The target is a DUF559 domain-containing protein from unclassified Bacteroides.

Target sequence: MNITEVNNNEYTHPAAERLWQMLKDRQVKDLFFFHHCRVGMYTLEFYCPAVYLAVELYNETDSSDIPDAEREEYLEDCYGIRIIRFGRQEVLDEPSHVQNEIVRQVEGRMFCEEEPKPHS

Starting minibinder sequence: SYLSDEELDRIKAEIEDVMDNLARRLAEGKISKEEVKSILKKYLRKNYPGLSPDNFEQALQMAMMYVVHEARALARQ

Predicted starting complex, target first:
């Protein structure tokens, strides 16, 4: 974190750093999040394997930054991974709201007794 | 405290051959996910005896994640 803090370059966006600070070290329901996880042909920005939940950022000011339906279908069908997305500015401006929604999503998946099944 | 990303990446690189072997065996149905976890626990205790309980669990969860996902990727080929 202190070695990876970068405001506007190719390594770390401030919103990404803020989001990681919310997720790291089992802060969400005592579960581990990992970042930059390769899964099949894609990489997940932030991922909780215990509940198969990925969290990602989008740039609200870039109208071309929209969900990649092929990628989301692949991850859901092949790995059972759900992706939730937050705006960069949303994370910076409303961090408590973002954290609460992540907790809610995680809790909803913790009560599912079955491991997500992949589909072809 | 928990391991940094750099420390986790180092461990991941050091145990990658073991994880790859387990992923192939899991994908082939020759071992179960429970057996993978047991083998990884034994391996980590032997080769990283200085890990705190929290760091041990963190490394174990990282290793389990990679083995399970790699096995699923192999099964789809």
């Amino acid at each position: 974190m202190n070695i990876t803090e970068v405001n506007n370059n190719e390594y770390t966006h401030p919103a990404a750093e803020r989001l990681w600070q919310m997720l790291k070290d089992r802060q969400v329901k005592d579960l581990f999040f990992f970042h930059h996880c390769r899964v099949g042909m894609y990489t997940l920005e932030f991922y909780c394997p215990a509940v198969y939940l990925a969290v990602e950022l989008y740039n609200e000011t870039d109208s071309s930054d929209i969900p990649d339906a092929e990628r989301e279908e692949y991850l859901e069908d092949c790995y059972g991974i759900r992706i939730i997305r937050f705006g960069r500015q949303e994370v910076l401006d409303e961090p408590s709201h973002v954290q609460n929604e992540i907790v809610r999503q995680v809790e909803g998946r913790m009560f599912c007794e079955e491991e997500p099944k992949p589909h072809s | 405290s928990y391991l940094s990303d750099e420390e986790l990446d180092r461990i991941k690189a050091e145990i990658e051959d073991v994880m790859d072997n387990l992923a192939r065996r899991l994908a082939e149905g020759k071992i179960s996910k429970e057996e993978v976890k047991s083998i990884l626990k034994k391996y980590l205790r032997k080769n990283y005896p200085g890990l705190s309980p929290d760091n041990f669990e963190q490394a174990l969860q990282m290793a389990m994640m990679y083995v399970v996902h790699e096995a699923r990727a192999l099964a789809r080929q």

All structures, and all judgments of whether a change strengthens, weakens or preserves binding, are computed rather than measured.

Relative to the starting design, E6→D with H69→R is predicted to make a far poorer binder. Binder E6, in helix 1, has no lasting target contact, whereas H69, in helix 3, lies against target V39, Y47 and Y79 and hydrogen-bonds to Y47. A long, charged arginine may fit this largely hydrophobic site less well than a compact ring, but the variant yields no reliable pose and either change could be responsible. The starting sequence remains the working design.

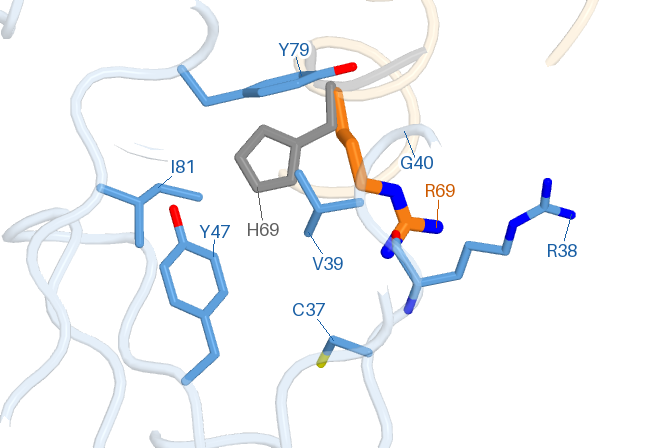
H69→R on the earlier pose near target V39, Y47 and Y79, with the old side chain gray, the new one orange and target residues blue. Throughout, dashed lines are the polar contacts of just the one model drawn; a bond that most other predictions lack is treated as absent in the text.

If the binder acquires Y2→F and A59→L, the complex is expected to be about as stable as before. At binder loop position 2, phenylalanine rests against target D25, R26 and F32 just as tyrosine does, suggesting that the hydroxyl is dispensable. Position 59, in helix 3, does not engage the target with either side chain. Neither change is kept.

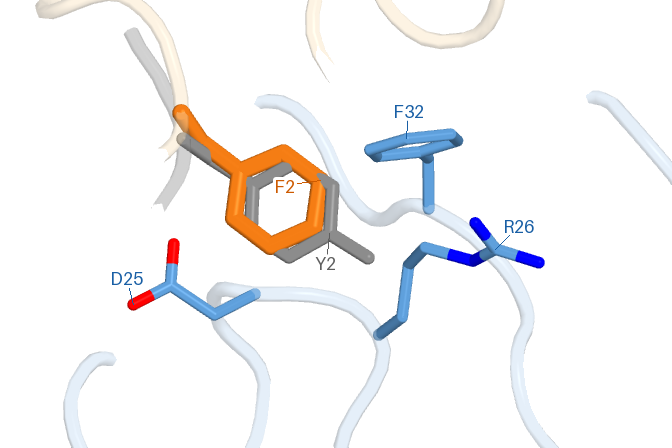
Y2→F beside target D25, R26 and F32.

For L8→Y with R72→K, the predicted effect on binding is strongly unfavorable. In the working design, L8 in helix 1 meets target F34, while R72 in helix 3 leans on target Y79 and hydrogen-bonds to the backbone of Y79 and P116. The variant cannot be placed with confidence. Tyrosine may crowd the leucine site, and lysine may be unable to bridge the backbone groups that arginine reaches.

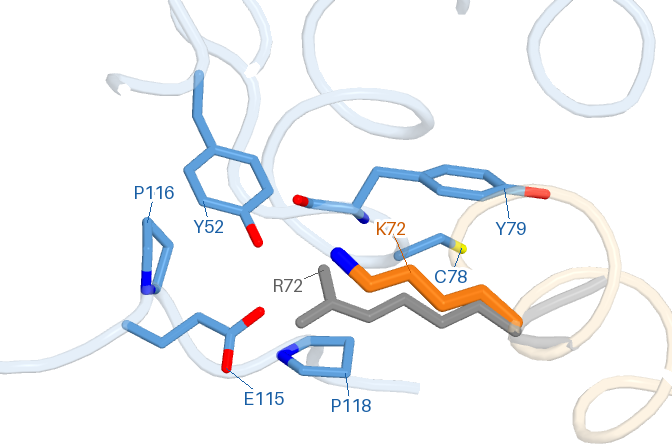
R72→K on the earlier pose, near target Y79 and P116.

The variant carrying D5→R and Y66→N is modelled as a severely compromised binder. Binder D5, in helix 1, touches and hydrogen-bonds to target H35, and binder Y66, in helix 3, only grazes target C37. No dependable pose emerges afterward. Arginine could be too long for the histidine contact, or losing the tyrosine ring could disturb the binder's own packing.

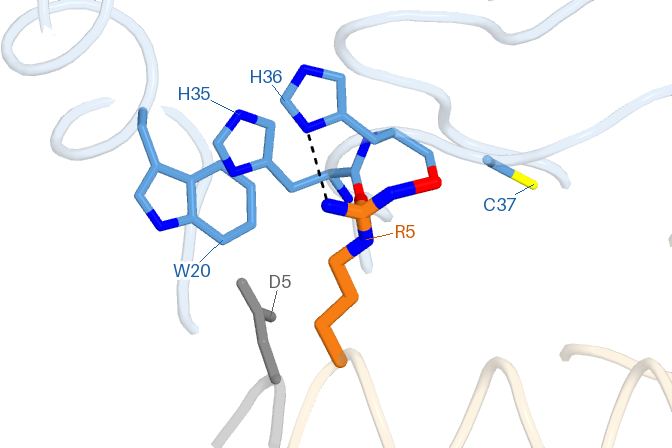
D5→R near target W20, H35 and C37.

E6→D alone makes predicted binding much weaker. This helix 1 residue has no persistent target partner and the variant has no reliable pose, so contacts do not explain the loss, although aspartate's lower helix propensity might contribute. Because this change is so damaging by itself, the first variant cannot establish how H69→R behaves.

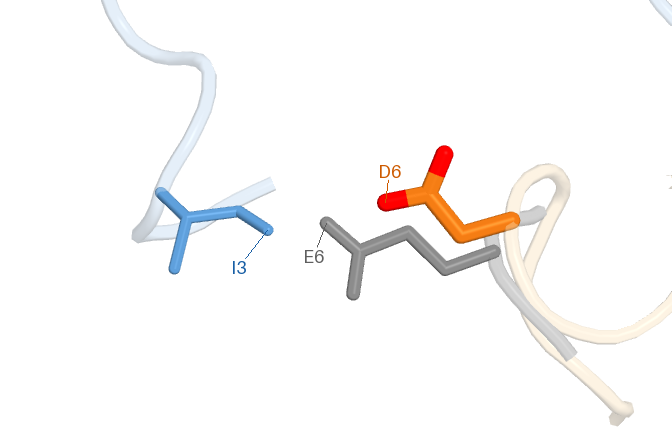
E6→D on the earlier pose, with target I3.

Compared with the working design, K33→R with R72→E gives a far poorer binder in the prediction. Binder K33, in helix 2, forms a salt bridge with target E115, which arginine could in principle preserve. Glutamate at binder position 72, however, cannot donate the hydrogen bonds that arginine makes to the target backbone, and it brings negative charge near E115. This is a plausible cause, though the variant's placement is uncertain and the changes are not separated.

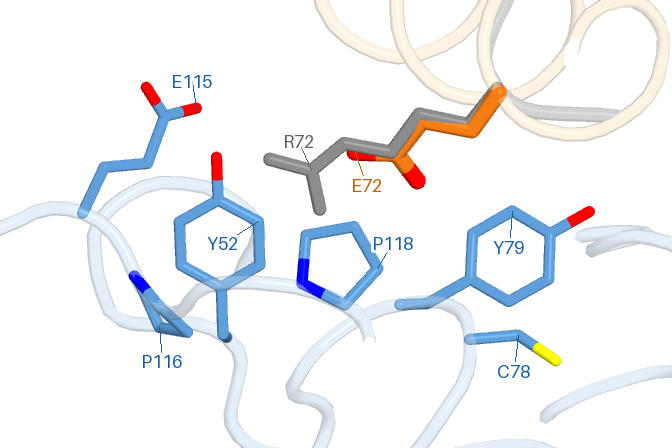
R72→E on the earlier pose, near target Y79, E115 and P116.

With L8→Q and E57→R in the binder, the complex is expected to be much less stable. Binder L8 originally contacts target F34, and E57 in helix 3 lies along target F32. The variant settles into no trustworthy pose. Polar glutamine may be a poor partner for the F34 ring, and the charge reversal may be unwelcome near target R26.

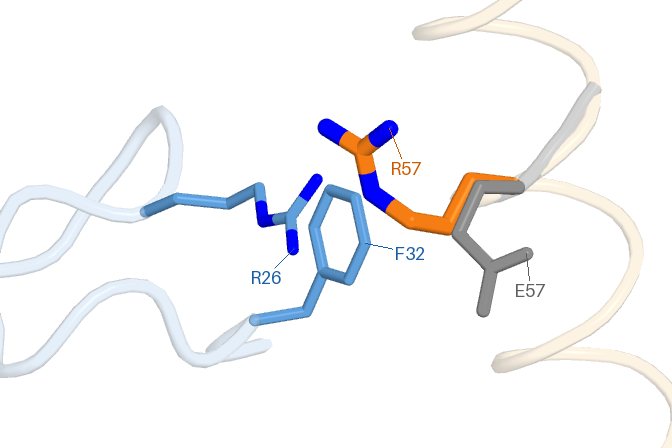
E57→R on the earlier pose, near target R26 and F32.

For R76→A, the computed verdict on binding is strongly unfavorable. Binder R76, near the end of helix 3, rests on target C78, and the shortened variant is no longer placed reliably. A methyl group is probably too small to cover this part of the target.

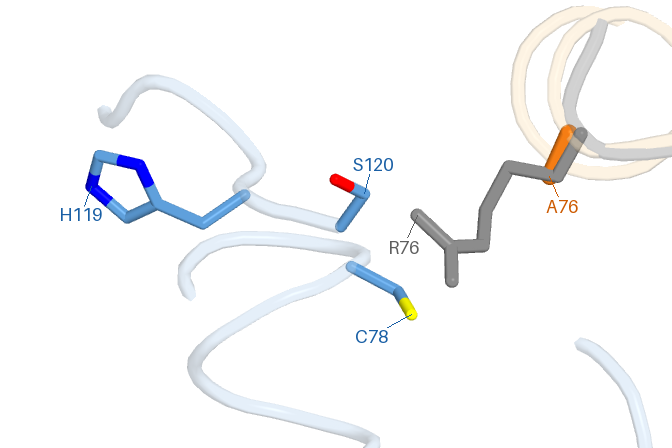
R76→A on the earlier pose, near target C78, H119 and S120.

The variant with D5→T and M65→W behaves in the model as a greatly impaired binder. Binder M65, in helix 3, fits among target F34, C37, Y47 and P49, where a rigid indole may be harder to accommodate than flexible methionine. Threonine at binder position 5 may also alter the hydrogen bond to target H35. No credible pose results, and neither change can be singled out.

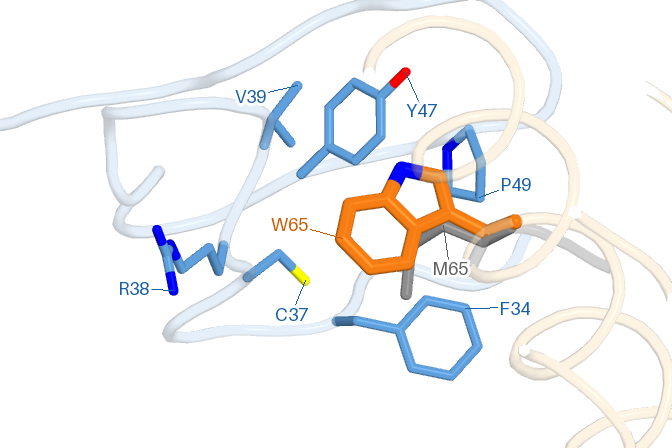
M65→W on the earlier pose, among target F34, C37, Y47 and P49.

D5→S makes predicted binding stronger. Where aspartate hydrogen-bonds to target H35, serine only brushes target W20 and H35, so the contacts do not account for the gain. One possibility is that a small, neutral side chain costs less to desolvate here than a carboxylate. The change enters the working design.

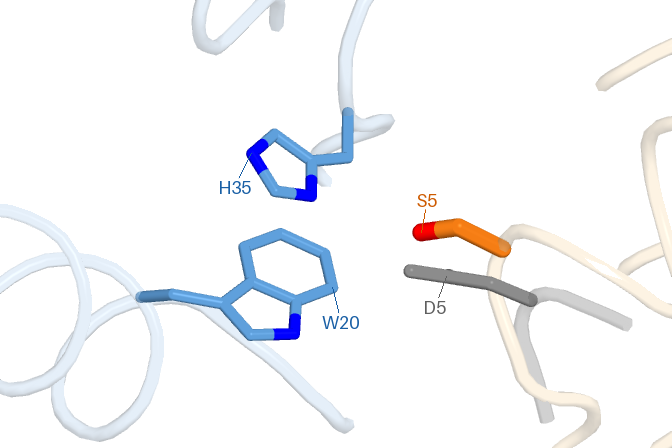
D5→S beside target W20 and H35.

Relative to the updated working design, E16→G is predicted to give a roughly equivalent binder. Neither residue at this helix 1 position holds a steady contact with the target. Elsewhere, the salt bridge between binder K33 and target E115, seen in the starting design, reappears without evident benefit. The change is not carried forward.

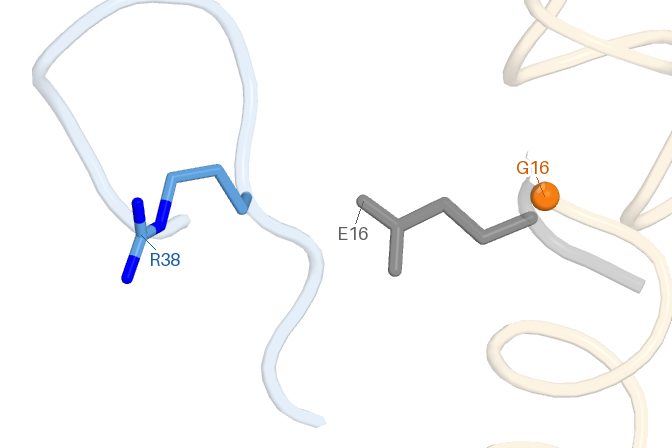
E16→G with target R38.

If the binder takes on Q61→V, the modelled complex is much less stable. Binder Q61, in helix 3, spans target F32 and F34, and the variant has no well-defined pose. Valine is shorter and β-branched, so in this background it may reach the rings less easily or sit less well in the helix.

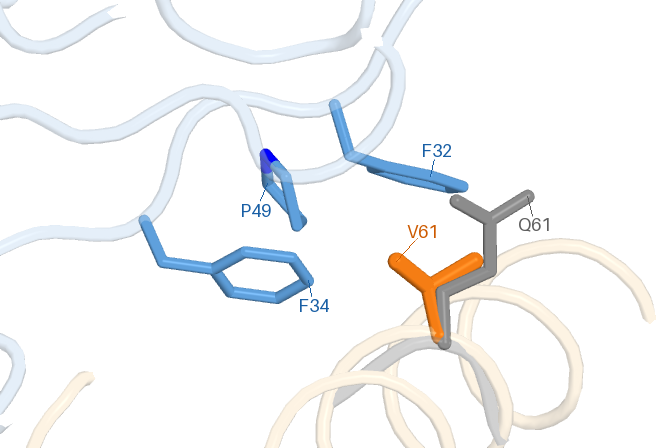
Q61→V on the earlier pose, near target F32, F34 and P49.

For Y2→F with R76→L, the predicted effect on binding is strongly favorable. Binder F2 retains the contacts with target D25, R26 and F32, while L76 keeps the contact with target C78 and adds Y79. Leucine offers these side chains a nonpolar surface that alanine is too small to supply. The earlier neutral variant containing Y2→F points toward L76 as the source of the gain, but neither change is tested alone. Both join D5→S in the working design.

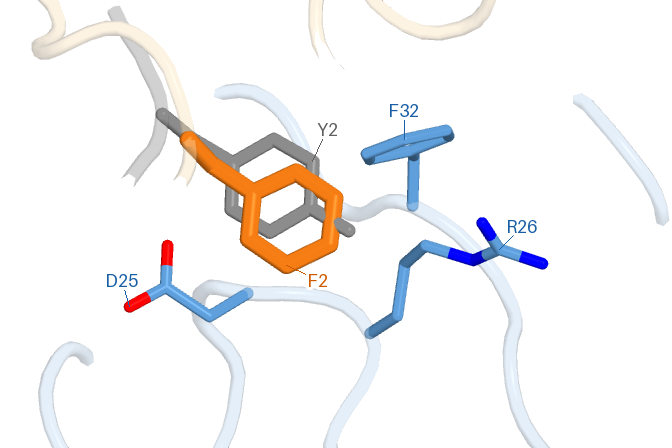
Y2→F with target D25, R26 and F32.

Variant Q58→T is computed to be a much weaker binder. Binder Q58, in helix 3, lies against target F32, and with threonine the complex cannot be modelled confidently. The shorter, branched side chain probably falls short of the ring and may also destabilize the helix.

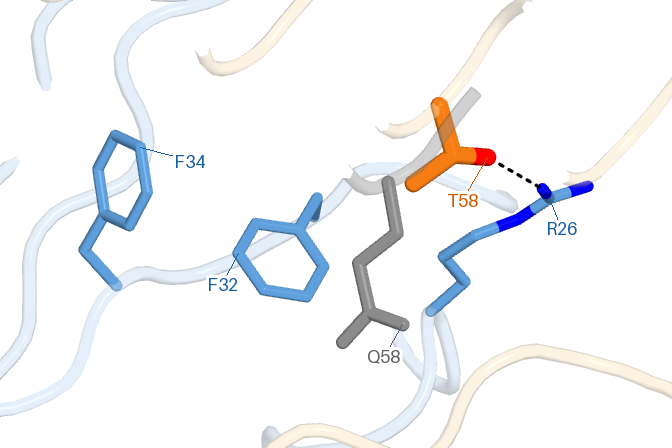
Q58→T near target R26, F32 and F34.

A13→S leaves predicted binding essentially unchanged. This helix 1 position has no regular target partner before or after the change, consistent with tolerance of a small substitution away from the interface. The working design keeps alanine.

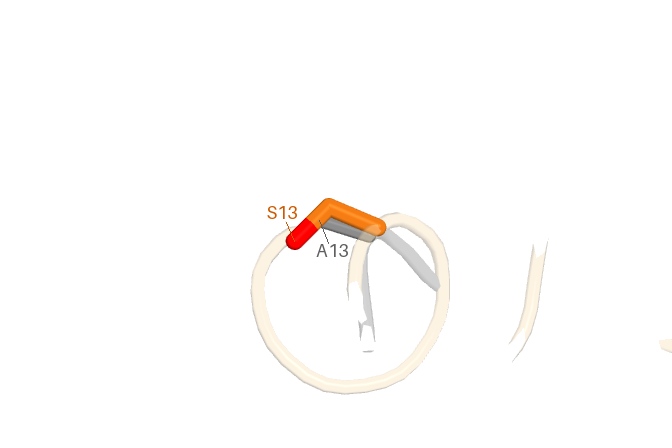
A13→S, with no target residue close enough to be drawn.

Against the working design, S5→D with V36→A is predicted to make a far poorer binder. In the current working design, S5 touches and hydrogen-bonds to target H35. In the variant, the pose shifts and the restored aspartate finds no stable partner. Binder position 36, in helix 2, has no steady target contact in either case. The result agrees with the earlier preference for serine, although V36→A may contribute.

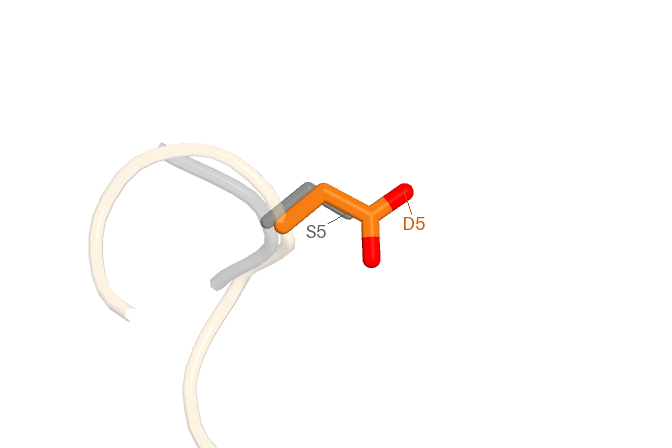
S5→D with the old binder laid onto the new pose and no target residue close enough to be drawn.

Should the binder acquire E57→D and A73→Q, the complex is expected to be far less stable. Both positions are in helix 3, where E57 contacts target F32 and A73 just reaches target G40 and Y79. The variant's binding mode is unresolved. Aspartate offers the aromatic ring one less methylene, and glutamine may be too large for the space that alanine occupies.

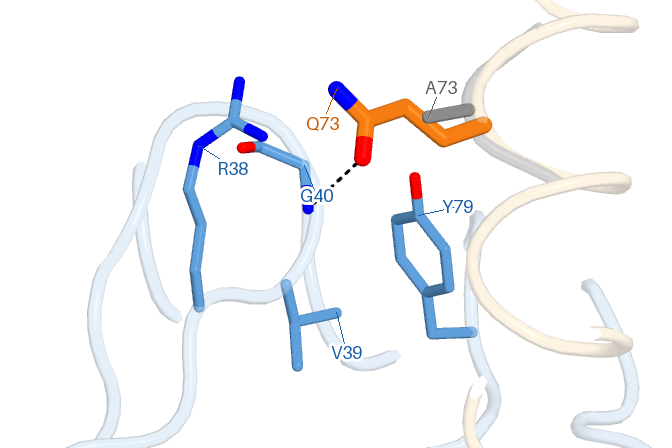
A73→Q near target R38, V39, G40 and Y79.

For V36→A with Q61→V, the computed verdict on binding is favorable. Binder V61 contacts target F32 and F34, as glutamine does, and A36 remains without a steady target contact. Valine's nonpolar surface suits the rings, yet Q61→V alone is strongly unfavorable in an earlier background, and the contacts do not explain the reversal. V36→A may adjust the binder's internal packing, or F2 and L76 may help to hold the pose. Both changes are kept.

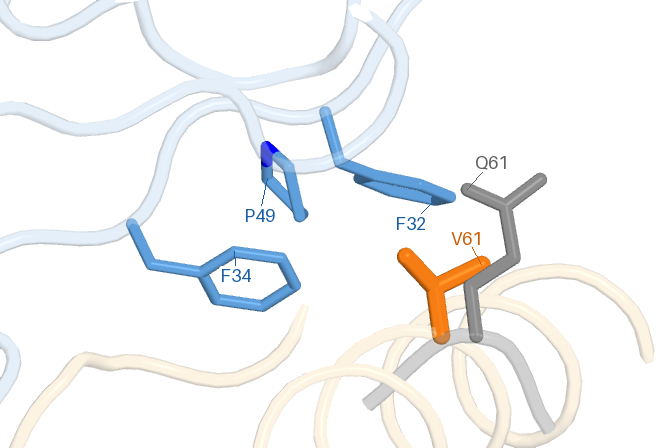
Q61→V beside target F32, F34 and P49.

The best design overall carries Y2→F, D5→S, V36→A, Q61→V and R76→L, and is predicted to bind far better than the starting design. Its interface is modelled with confidence. In this model, binder D54 forms a salt bridge with target R26, binder L76 retains its contact with target C78 but not Y79, and binder S5 is not among the steady contacts.

Final minibinder sequence: SFLSSEELDRIKAEIEDVMDNLARRLAEGKISKEEAKSILKKYLRKNYPGLSPDNFEQALVMAMMYVVHEARALALQ

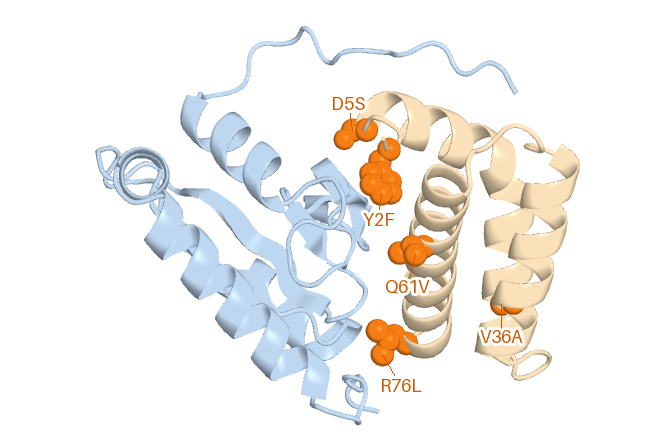
The whole final complex, with the target pale blue, the binder pale orange and side chains that differ from the start as orange spheres.

The predictions favor a binder that lays helix 3 across the target's aromatic and nonpolar residues. Target F32 and F34 are covered by binder E57, Q58, V61 and M62, helped by an aromatic ring at position 2 and leucine at position 8. Further along, flexible binder M65 fits among target F34, C37, Y47 and P49, and the ring of binder H69 meets target V39, Y47 and Y79, hydrogen-bonding to Y47. Binder R72 supplies a hydrogen bond to the backbone of target P116, while binder K33 and D54 complement the charges of target E115 and R26. The predictions prefer small, neutral serine at binder position 5 and a side chain larger than alanine at position 76, with leucine in the best design.

Changes to avoid, on these predictions, are E6→D, Q58→T and R76→A, each very costly alone, while valine at position 61 is favored only alongside the other retained changes. Bulk at binder positions 65 and 73, and replacement of L8, E57 or R72, also appear unfavorable, although that evidence comes only from paired changes.